# A nanobody against a bacterial SPOR domain-containing protein

Target, a bacterial SPOR domain-containing protein (possibly a single domain): MPDTSKIINGKKFMWDFVIYESKKEAQDLMQKFKDDGFEVELIEEENKYLLYTRRVVTEIVVEGEAPV

Starting nanobody: EVQLQASGGGLVQAGGSLRLSCAASGSTSNIRVRAWYRQSPGKERELVAKSALLTKKYADSVKGRFTISNDAAKNTVDLQMNSLKPEDTAVYYCNAILVLESDDDDDVYHVWGQGTQVTVSS

The predicted pose of the binder on its target:
Amino acid sequence: MPDTSKIINGKKFMWDFVIYESKKEAQDLMQKFKDDGFEVELIEEENKYLLYTRRVVTEIVVEGEAPV
Amino acid sequence: EVQLQASGGGLVQAGGSLRLSCAASGSTSNIRVRAWYRQSPGKERELVAKSALLTKKYADSVKGRFTISNDAAKNTVDLQMNSLKPEDTAVYYCNAILVLESDDDDDVYHVWGQGTQVTVSS
Repeated sequence: MPDTSKIINGKKFMWDFVIYESKKEAQDLMQKFKDDGFEVELIEEENKYLLYTRRVVTEIVVEGEAPV
Repeated sequence: EVQLQASGGGLVQAGGSLRLSCAASGSTSNIRVRAWYRQSPGKERELVAKSALLTKKYADSVKGRFTISNDAAKNTVDLQMNSLKPEDTAVYYCNAILVLESDDDDDVYHVWGQGTQVTVSS
């Protein structure tokens, strides 16, 4: 079973729980993750492909609006 | 502590449709994957459909006929089964994968619902 998470470039990435059998499919999903605001890394293991993802969290700032 | 309740099974003629539903209750915020499996007599339990964050996967035998979908408002995962065949006859099980993050390692838990029988007659 693939590792649930990996440290990549000093950051924790989480497996997306899908094993891709085609590199093209994995690359297509990588682009979808990037478009949705994730960092993503493709890992190849034994002719299978794994995506490790990390959500880039933008700080939520309440600008110009205080609760009334 | 997540509990899964499957429903929607029954008897249907070949070519017909059924919709299975799996409701999750309890501490559901850590669910990462929801899936449907099935088991027919004398066979191993097999994956039918899986819904991960951005990816849905289907067994080859059901592609184009079955659709997995999530309903966040109802906290359910449904399996729409169209163009049913006698070989789709099985007990269908819903499954969830939970991940609890911790300082040491993440804990991964599998939760299974009770099965619901689907019988497709010719």

The site combined target loops (Thr4, Phe17, Val18, Tyr20), a strand (Lys12, Met14) and a helix (Glu25, Lys32, Phe33). All three nanobody CDRs converged on Phe17, with CDR2 also reaching the helix and CDR3 the strand. Numbering is sequential along each chain, without an antibody scheme.

All structures and binding effects here were computed, and none was measured. Each round made substitutions in the best nanobody so far, the reference, and was compared with it.

## The Phe17 pocket and its flanks

In round 1, following p.Val33Ala/p.Leu54Tyr/p.Glu101Val, the complex was predicted to be less stable. Val33 had packed against target Phe17, Leu54 against the target helix, and Glu101 had paired with target Lys12. With all three CDRs altered and no reliable binding geometry, the loss could not be assigned.

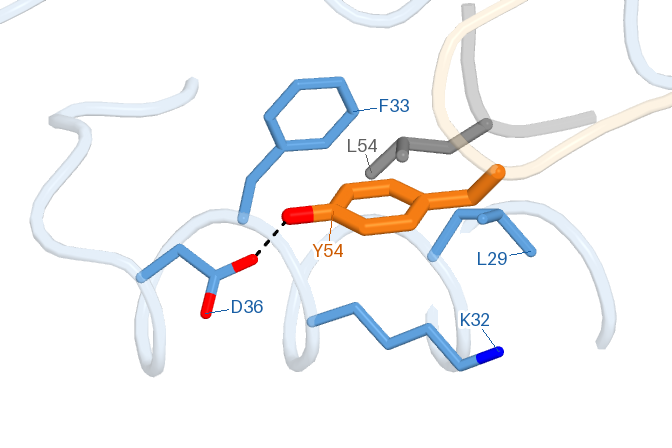
p.Leu54Tyr near target Leu29, Lys32, Phe33 and Asp36, with the old side chain gray, the new one orange and target residues blue. The close-ups each come from a single predicted structure, whose polar contacts are dashed; the discussion ignores those that don't recur across predictions.

Due to p.Ala52Asp/p.Leu54Trp/p.Thr55Ser in round 2, the modelled interaction was severely undermined, and its geometry became uncertain. Ala52 had grazed target Asp16 and Val18, so an aspartate may have met repulsion. Tryptophan also added bulk against the helix, while serine lacked the methyl of Thr55, which had packed against target Val18 and Tyr20.

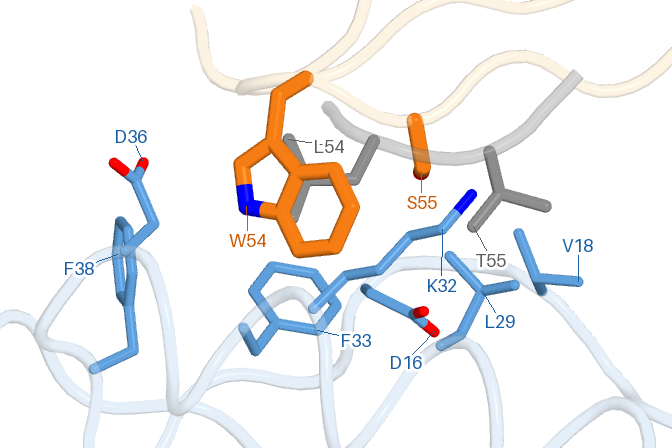
p.Leu54Trp/p.Thr55Ser near target Val18, Leu29, Lys32 and Phe33.

Round 3 evaluated p.Val33Met/p.Val99Phe, and the computed call was strongly unfavorable. Both valines had rested against target Phe17. The variant could not be placed reliably, but two larger side chains plausibly left that ring too little room.

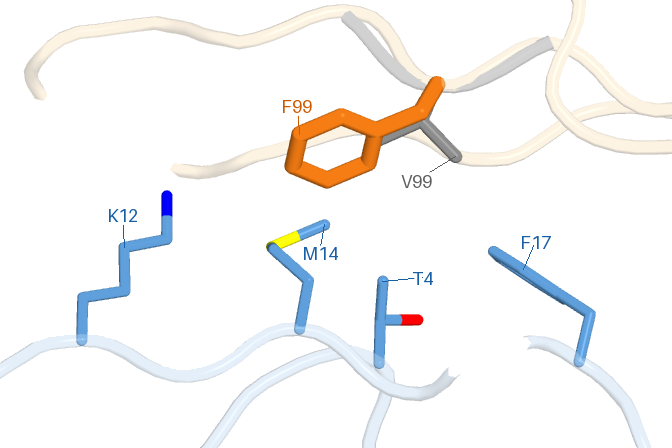
p.Val99Phe, laid onto the reference pose, near target Thr4, Met14 and Phe17.

Following p.Lys57Ile/p.Asp106Trp in round 4, the modelled complex was less stable, with no well-defined arrangement. Lys57 in CDR2 had formed a salt bridge with target Glu25, and Asp106 in CDR3 another with target Lys12. Neither hydrophobic replacement could supply such a charge.

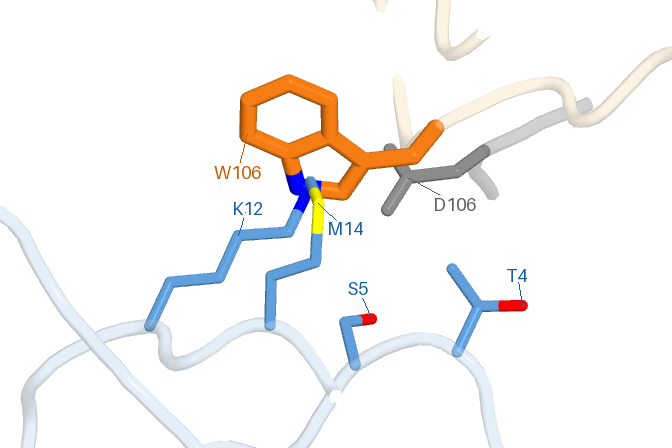
p.Asp106Trp near target Thr4, Ser5, Lys12 and Met14.

Due to p.Ile97Asn/p.Val99Glu/p.Asp106Gln in round 5, the predicted interaction was badly undermined. Ile97 and Val99 had given target Phe17 a nonpolar surface, which polar side chains would replace poorly, and Asp106 lost its charge. No dependable model emerged to separate these effects.

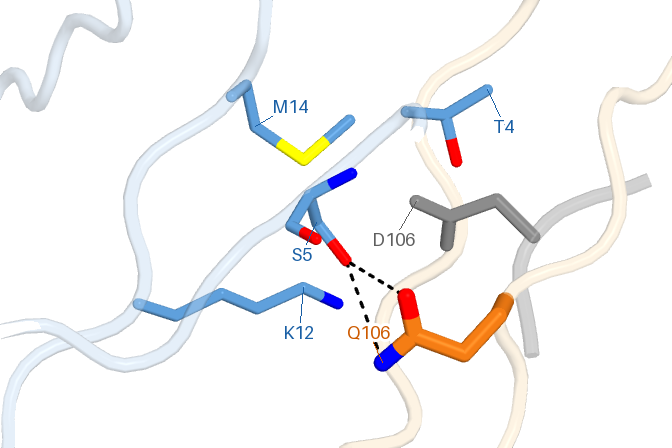
p.Asp106Gln near target Thr4, Ser5, Lys12 and Met14.

Round 6 evaluated p.Glu101Met, and the predicted effect was neutral. The salt bridge to target Lys12 gave way to packing against Lys12 and Met14. Nonpolar contact apparently compensated for the charge, but without a gain the starting design remained the reference.

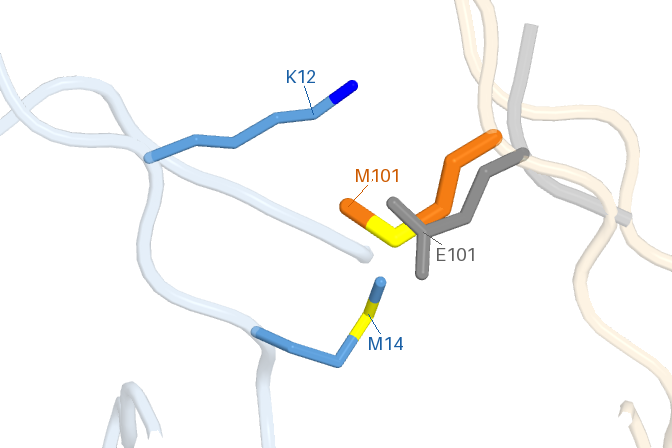
p.Glu101Met beside target Lys12 and Met14.

Following p.Val33Ile in round 7, the complex was computed to be less stable. This added just one methylene to a CDR1 residue touching target Phe17, yet the nanobody no longer docked convincingly. The fit there was probably already tight.

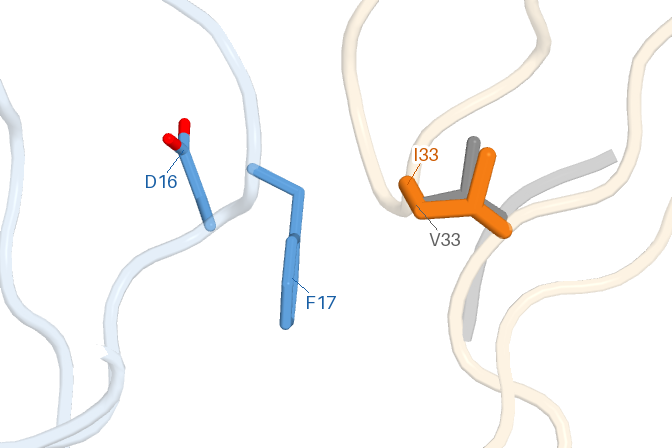
p.Val33Ile beside target Asp16 and Phe17.

## CDR2 along the target loop and helix

Due to p.Lys50Arg/p.Lys57Arg in round 8, the predicted interaction was reinforced, and this became the reference. Arg50 kept the hydrogen bond to the target Phe17 backbone, and Arg57 the salt bridge to target Glu25. Guanidinium groups may have offered better bonding geometry, although the contacts did not explain the gain: packing was actually lost between position 57 and target Val18, Thr55 and target Tyr20, and Asp106 and target Met14.

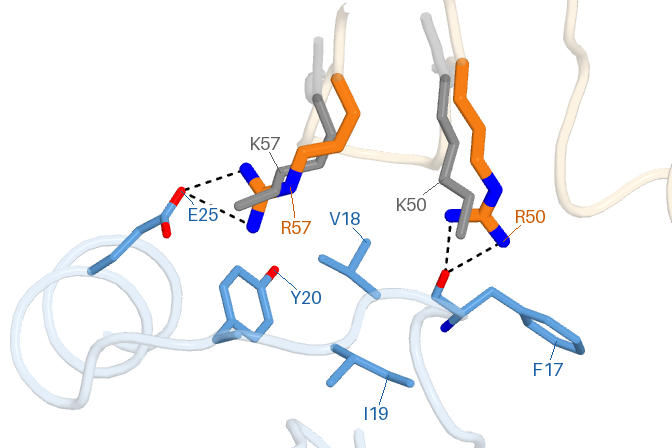
p.Lys50Arg/p.Lys57Arg near target Phe17, Val18, Ile19, Tyr20 and Glu25.

Round 9 evaluated p.Thr55Tyr, and the prediction was strongly unfavorable, with no trustworthy pose. Threonine had packed against target Val18 while hydrogen-bonding to target Tyr20. Tyrosine retained a hydroxyl, but at the end of a ring probably too large for the space.

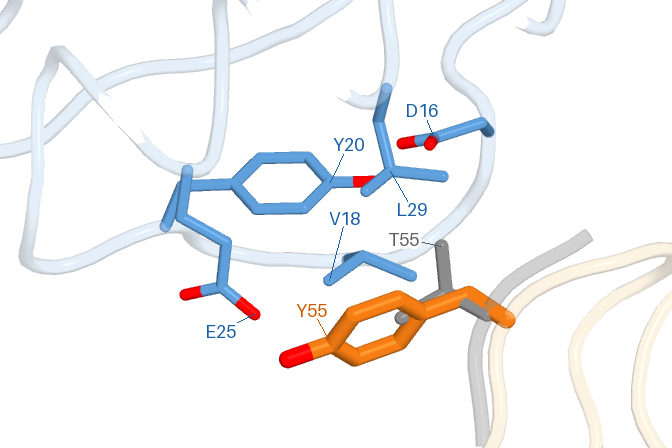
p.Thr55Tyr, laid onto the reference pose, near target Val18, Tyr20, Glu25 and Leu29.

Following p.Arg32Ser/p.Arg50Ile/p.Glu101Lys in round 10, the modelled complex was far less stable and its structure unresolved. Arg32 had packed against target Phe17, and Arg50 had bonded to its backbone, which an isoleucine side chain cannot do. Lysine also put a like charge near target Lys12. Any of these could have contributed.

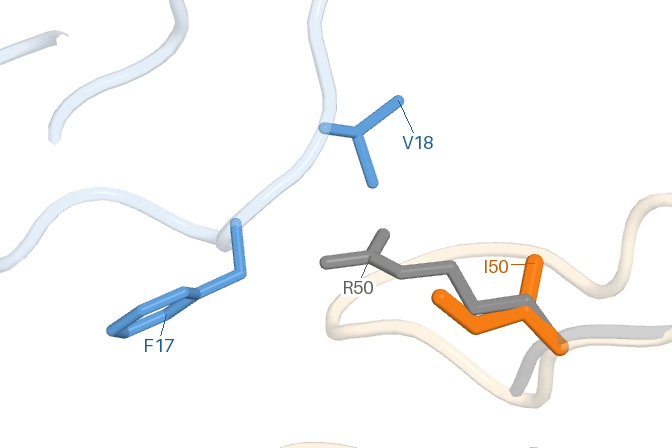
p.Arg50Ile, laid onto the reference pose, near target Phe17 and Val18.

Due to p.Leu54Trp in round 11, the computed interaction was undermined. Tryptophan kept leucine's contacts with target Leu29, Lys32 and Phe33 and added Asp36. However, nanobody Leu53 traded target Phe38 for Phe33, and Thr55 lost its hydrogen bond to target Tyr20, suggesting that the indole disturbed the surrounding loop.

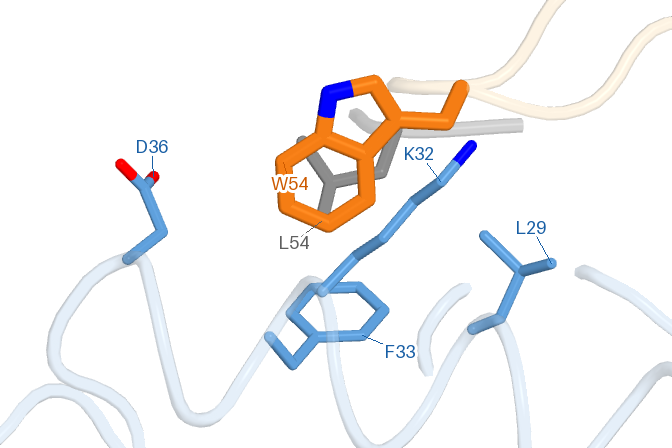
p.Leu54Trp against target Leu29, Lys32, Phe33 and Asp36.

Round 12 evaluated p.Leu54Arg, and the computed call was unfavorable. Arginine gained a salt bridge with target Asp36 and still touched Leu29 and Phe33, but lost Lys32, while nanobody Leu53 lost target Phe38. The ion pair apparently did not make up for leucine's compact fit.

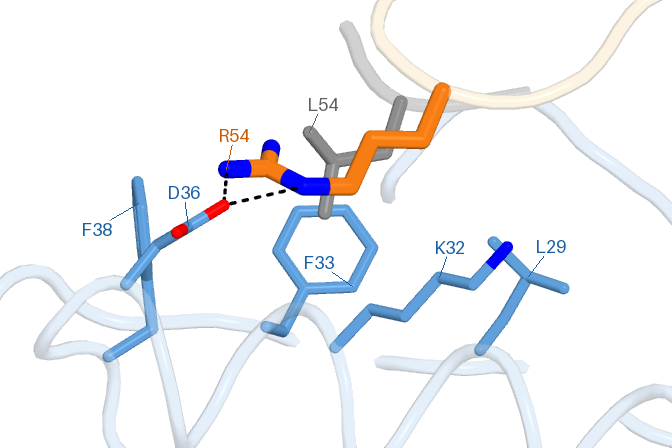
p.Leu54Arg near target Leu29, Lys32, Phe33, Asp36 and Phe38.

Following p.Leu53Phe/p.Leu54Ile/p.Arg57Asp in round 13, the complex was predicted to be much less stable. The leucines had lain against target Phe38 and the helix, and Arg57 had paired with target Glu25. Repulsion between two acids was a plausible cause, but with no credible pose, altered packing could not be excluded.

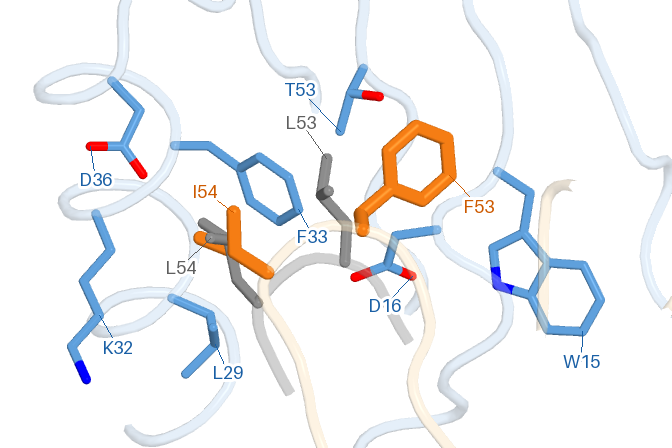
p.Leu53Phe/p.Leu54Ile near target Trp15, Asp16, Leu29, Lys32 and Phe33.

## The CDR1 and CDR2 loops

Due to p.Asn30Gly in round 14, the modelled interaction was reinforced, giving a new reference. Neither residue touched the target consistently, so contacts offered no explanation. Glycine may have let CDR1 adopt a more suitable backbone conformation.

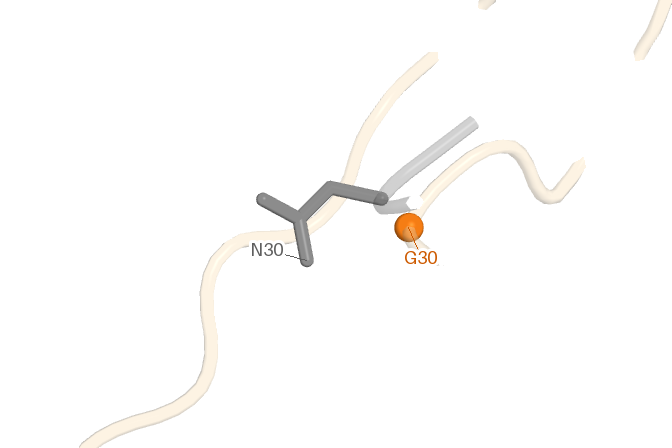
p.Asn30Gly, with no target residue close enough to be drawn.

Round 15 evaluated p.Leu53Gly, and the predicted call was favorable, so it was carried forward. Leucine had packed against target Phe33 and Phe38, whereas glycine only brushed Asp16 and Phe33. Nanobody Ala52 now packed against target Phe17, although Val99 lost target Thr4. Removing the side chain perhaps let CDR2 settle closer.

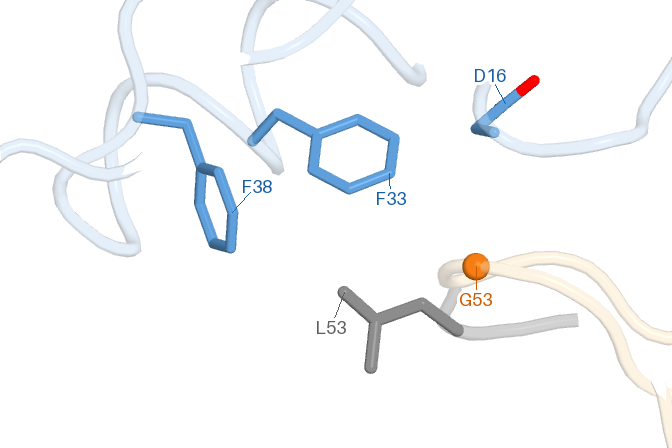
p.Leu53Gly near target Asp16, Phe33 and Phe38.

## CDR3 and the Lys12 strand

Following p.Leu98Val/p.Glu101Tyr/p.His110Asn in round 16, the computed complex was more stable and became the reference. Positions 98 and 110 made no persistent target contact before or after. Glu101 had paired with target Lys12 and touched Met14, whereas tyrosine packed against both and Ser5. New hydrogen bonds linked Arg32 to the target Trp15 backbone, the Ser102 backbone to target Lys12, and Asp106 to target Thr4. This round alone could not apportion the gain.

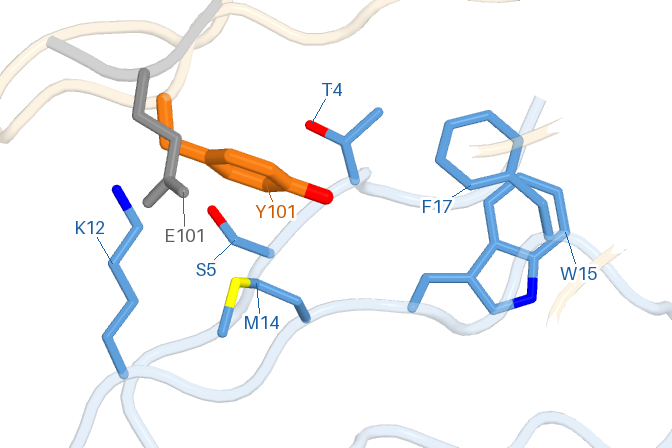
p.Glu101Tyr near target Ser5, Lys12, Met14 and Trp15.

Due to p.Asp106Gln in round 17, the predicted interaction was severely undermined, leaving no reliable pose. Aspartate had hydrogen-bonded to target Thr4 and Ser5, packed against Thr4 and paired with Lys12. Glutamine, longer and neutral, presumably could not sustain that network.

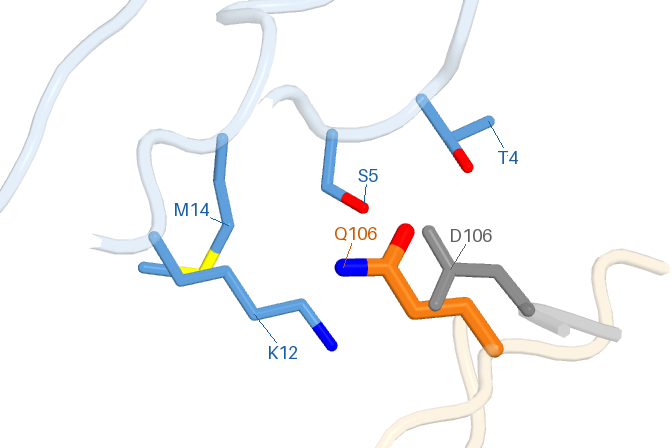
p.Asp106Gln, laid onto the reference pose, near target Thr4, Ser5, Lys12 and Met14.

Round 18 evaluated p.Tyr101Asn, and the modelled effect was unfavorable. Where the ring had covered target Ser5, Lys12 and Met14, asparagine scarcely reached Lys12, and nanobody Arg32 lost its bond to the target Trp15 backbone. This supported a real contribution from tyrosine, probably through its broad packing surface.

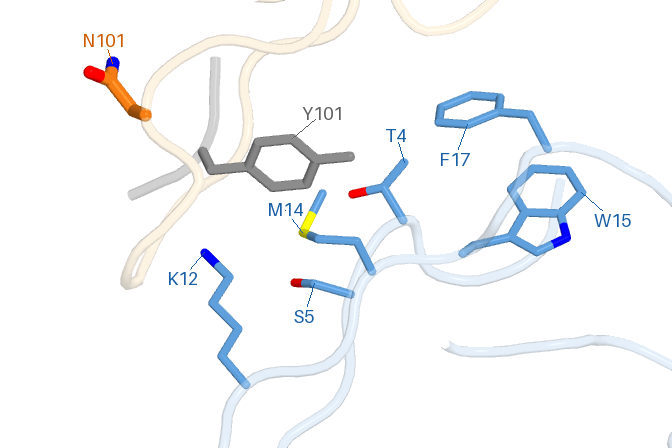
p.Tyr101Asn near target Ser5, Lys12, Met14 and Trp15.

## The resulting interface

The best design came from round 16 and carried p.Asn30Gly/p.Lys50Arg/p.Leu53Gly/p.Lys57Arg/p.Leu98Val/p.Glu101Tyr/p.His110Asn. It was predicted to bind far better than the starting nanobody, with a confidently modelled interface.

Its sequence: EVQLQASGGGLVQAGGSLRLSCAASGSTSGIRVRAWYRQSPGKERELVARSAGLTKRYADSVKGRFTISNDAAKNTVDLQMNSLKPEDTAVYYCNAIVVLYSDDDDDVYNVWGQGTQVTVSS

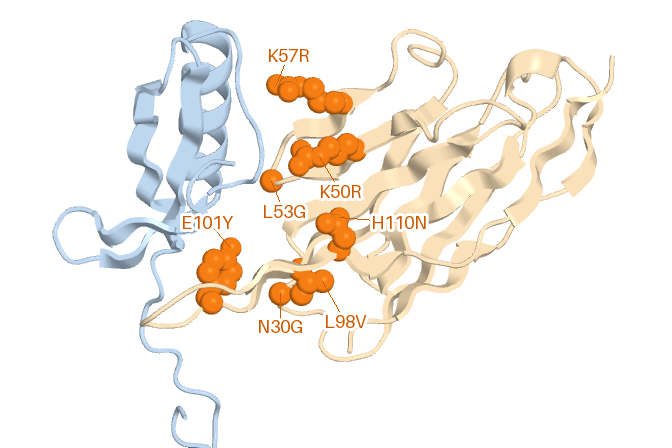
The whole final complex, with the target pale blue, the nanobody pale orange and side chains that differ from the start as orange spheres.

The predictions favored enclosing target Phe17 with the compact nonpolar side chains of nanobody Val33, Ala52, Ile97 and Val99, alongside Arg32, with Arg32 and Arg50 bonding to the target backbone. In CDR2 they favored leucine at 54 against the helix, a small hydroxyl-bearing threonine at 55 for target Val18 and Tyr20, and arginine at 57 for target Glu25 and the Ile19 backbone. In CDR3 they favored a short acid at 106 for target Thr4, Ser5 and Lys12, and a broad ring at 101 over Lys12 and Met14. Glycine was preferred at nanobody positions 30 and 53.

Taken singly, the changes to avoid were extra bulk at 33, 54 or 55, arginine at 54, glutamine at 106 and a small polar residue at 101. Polar or larger residues around target Phe17, and loss of the positive charge at 50 or 57, also looked unfavorable, although that evidence came mostly from combined substitutions.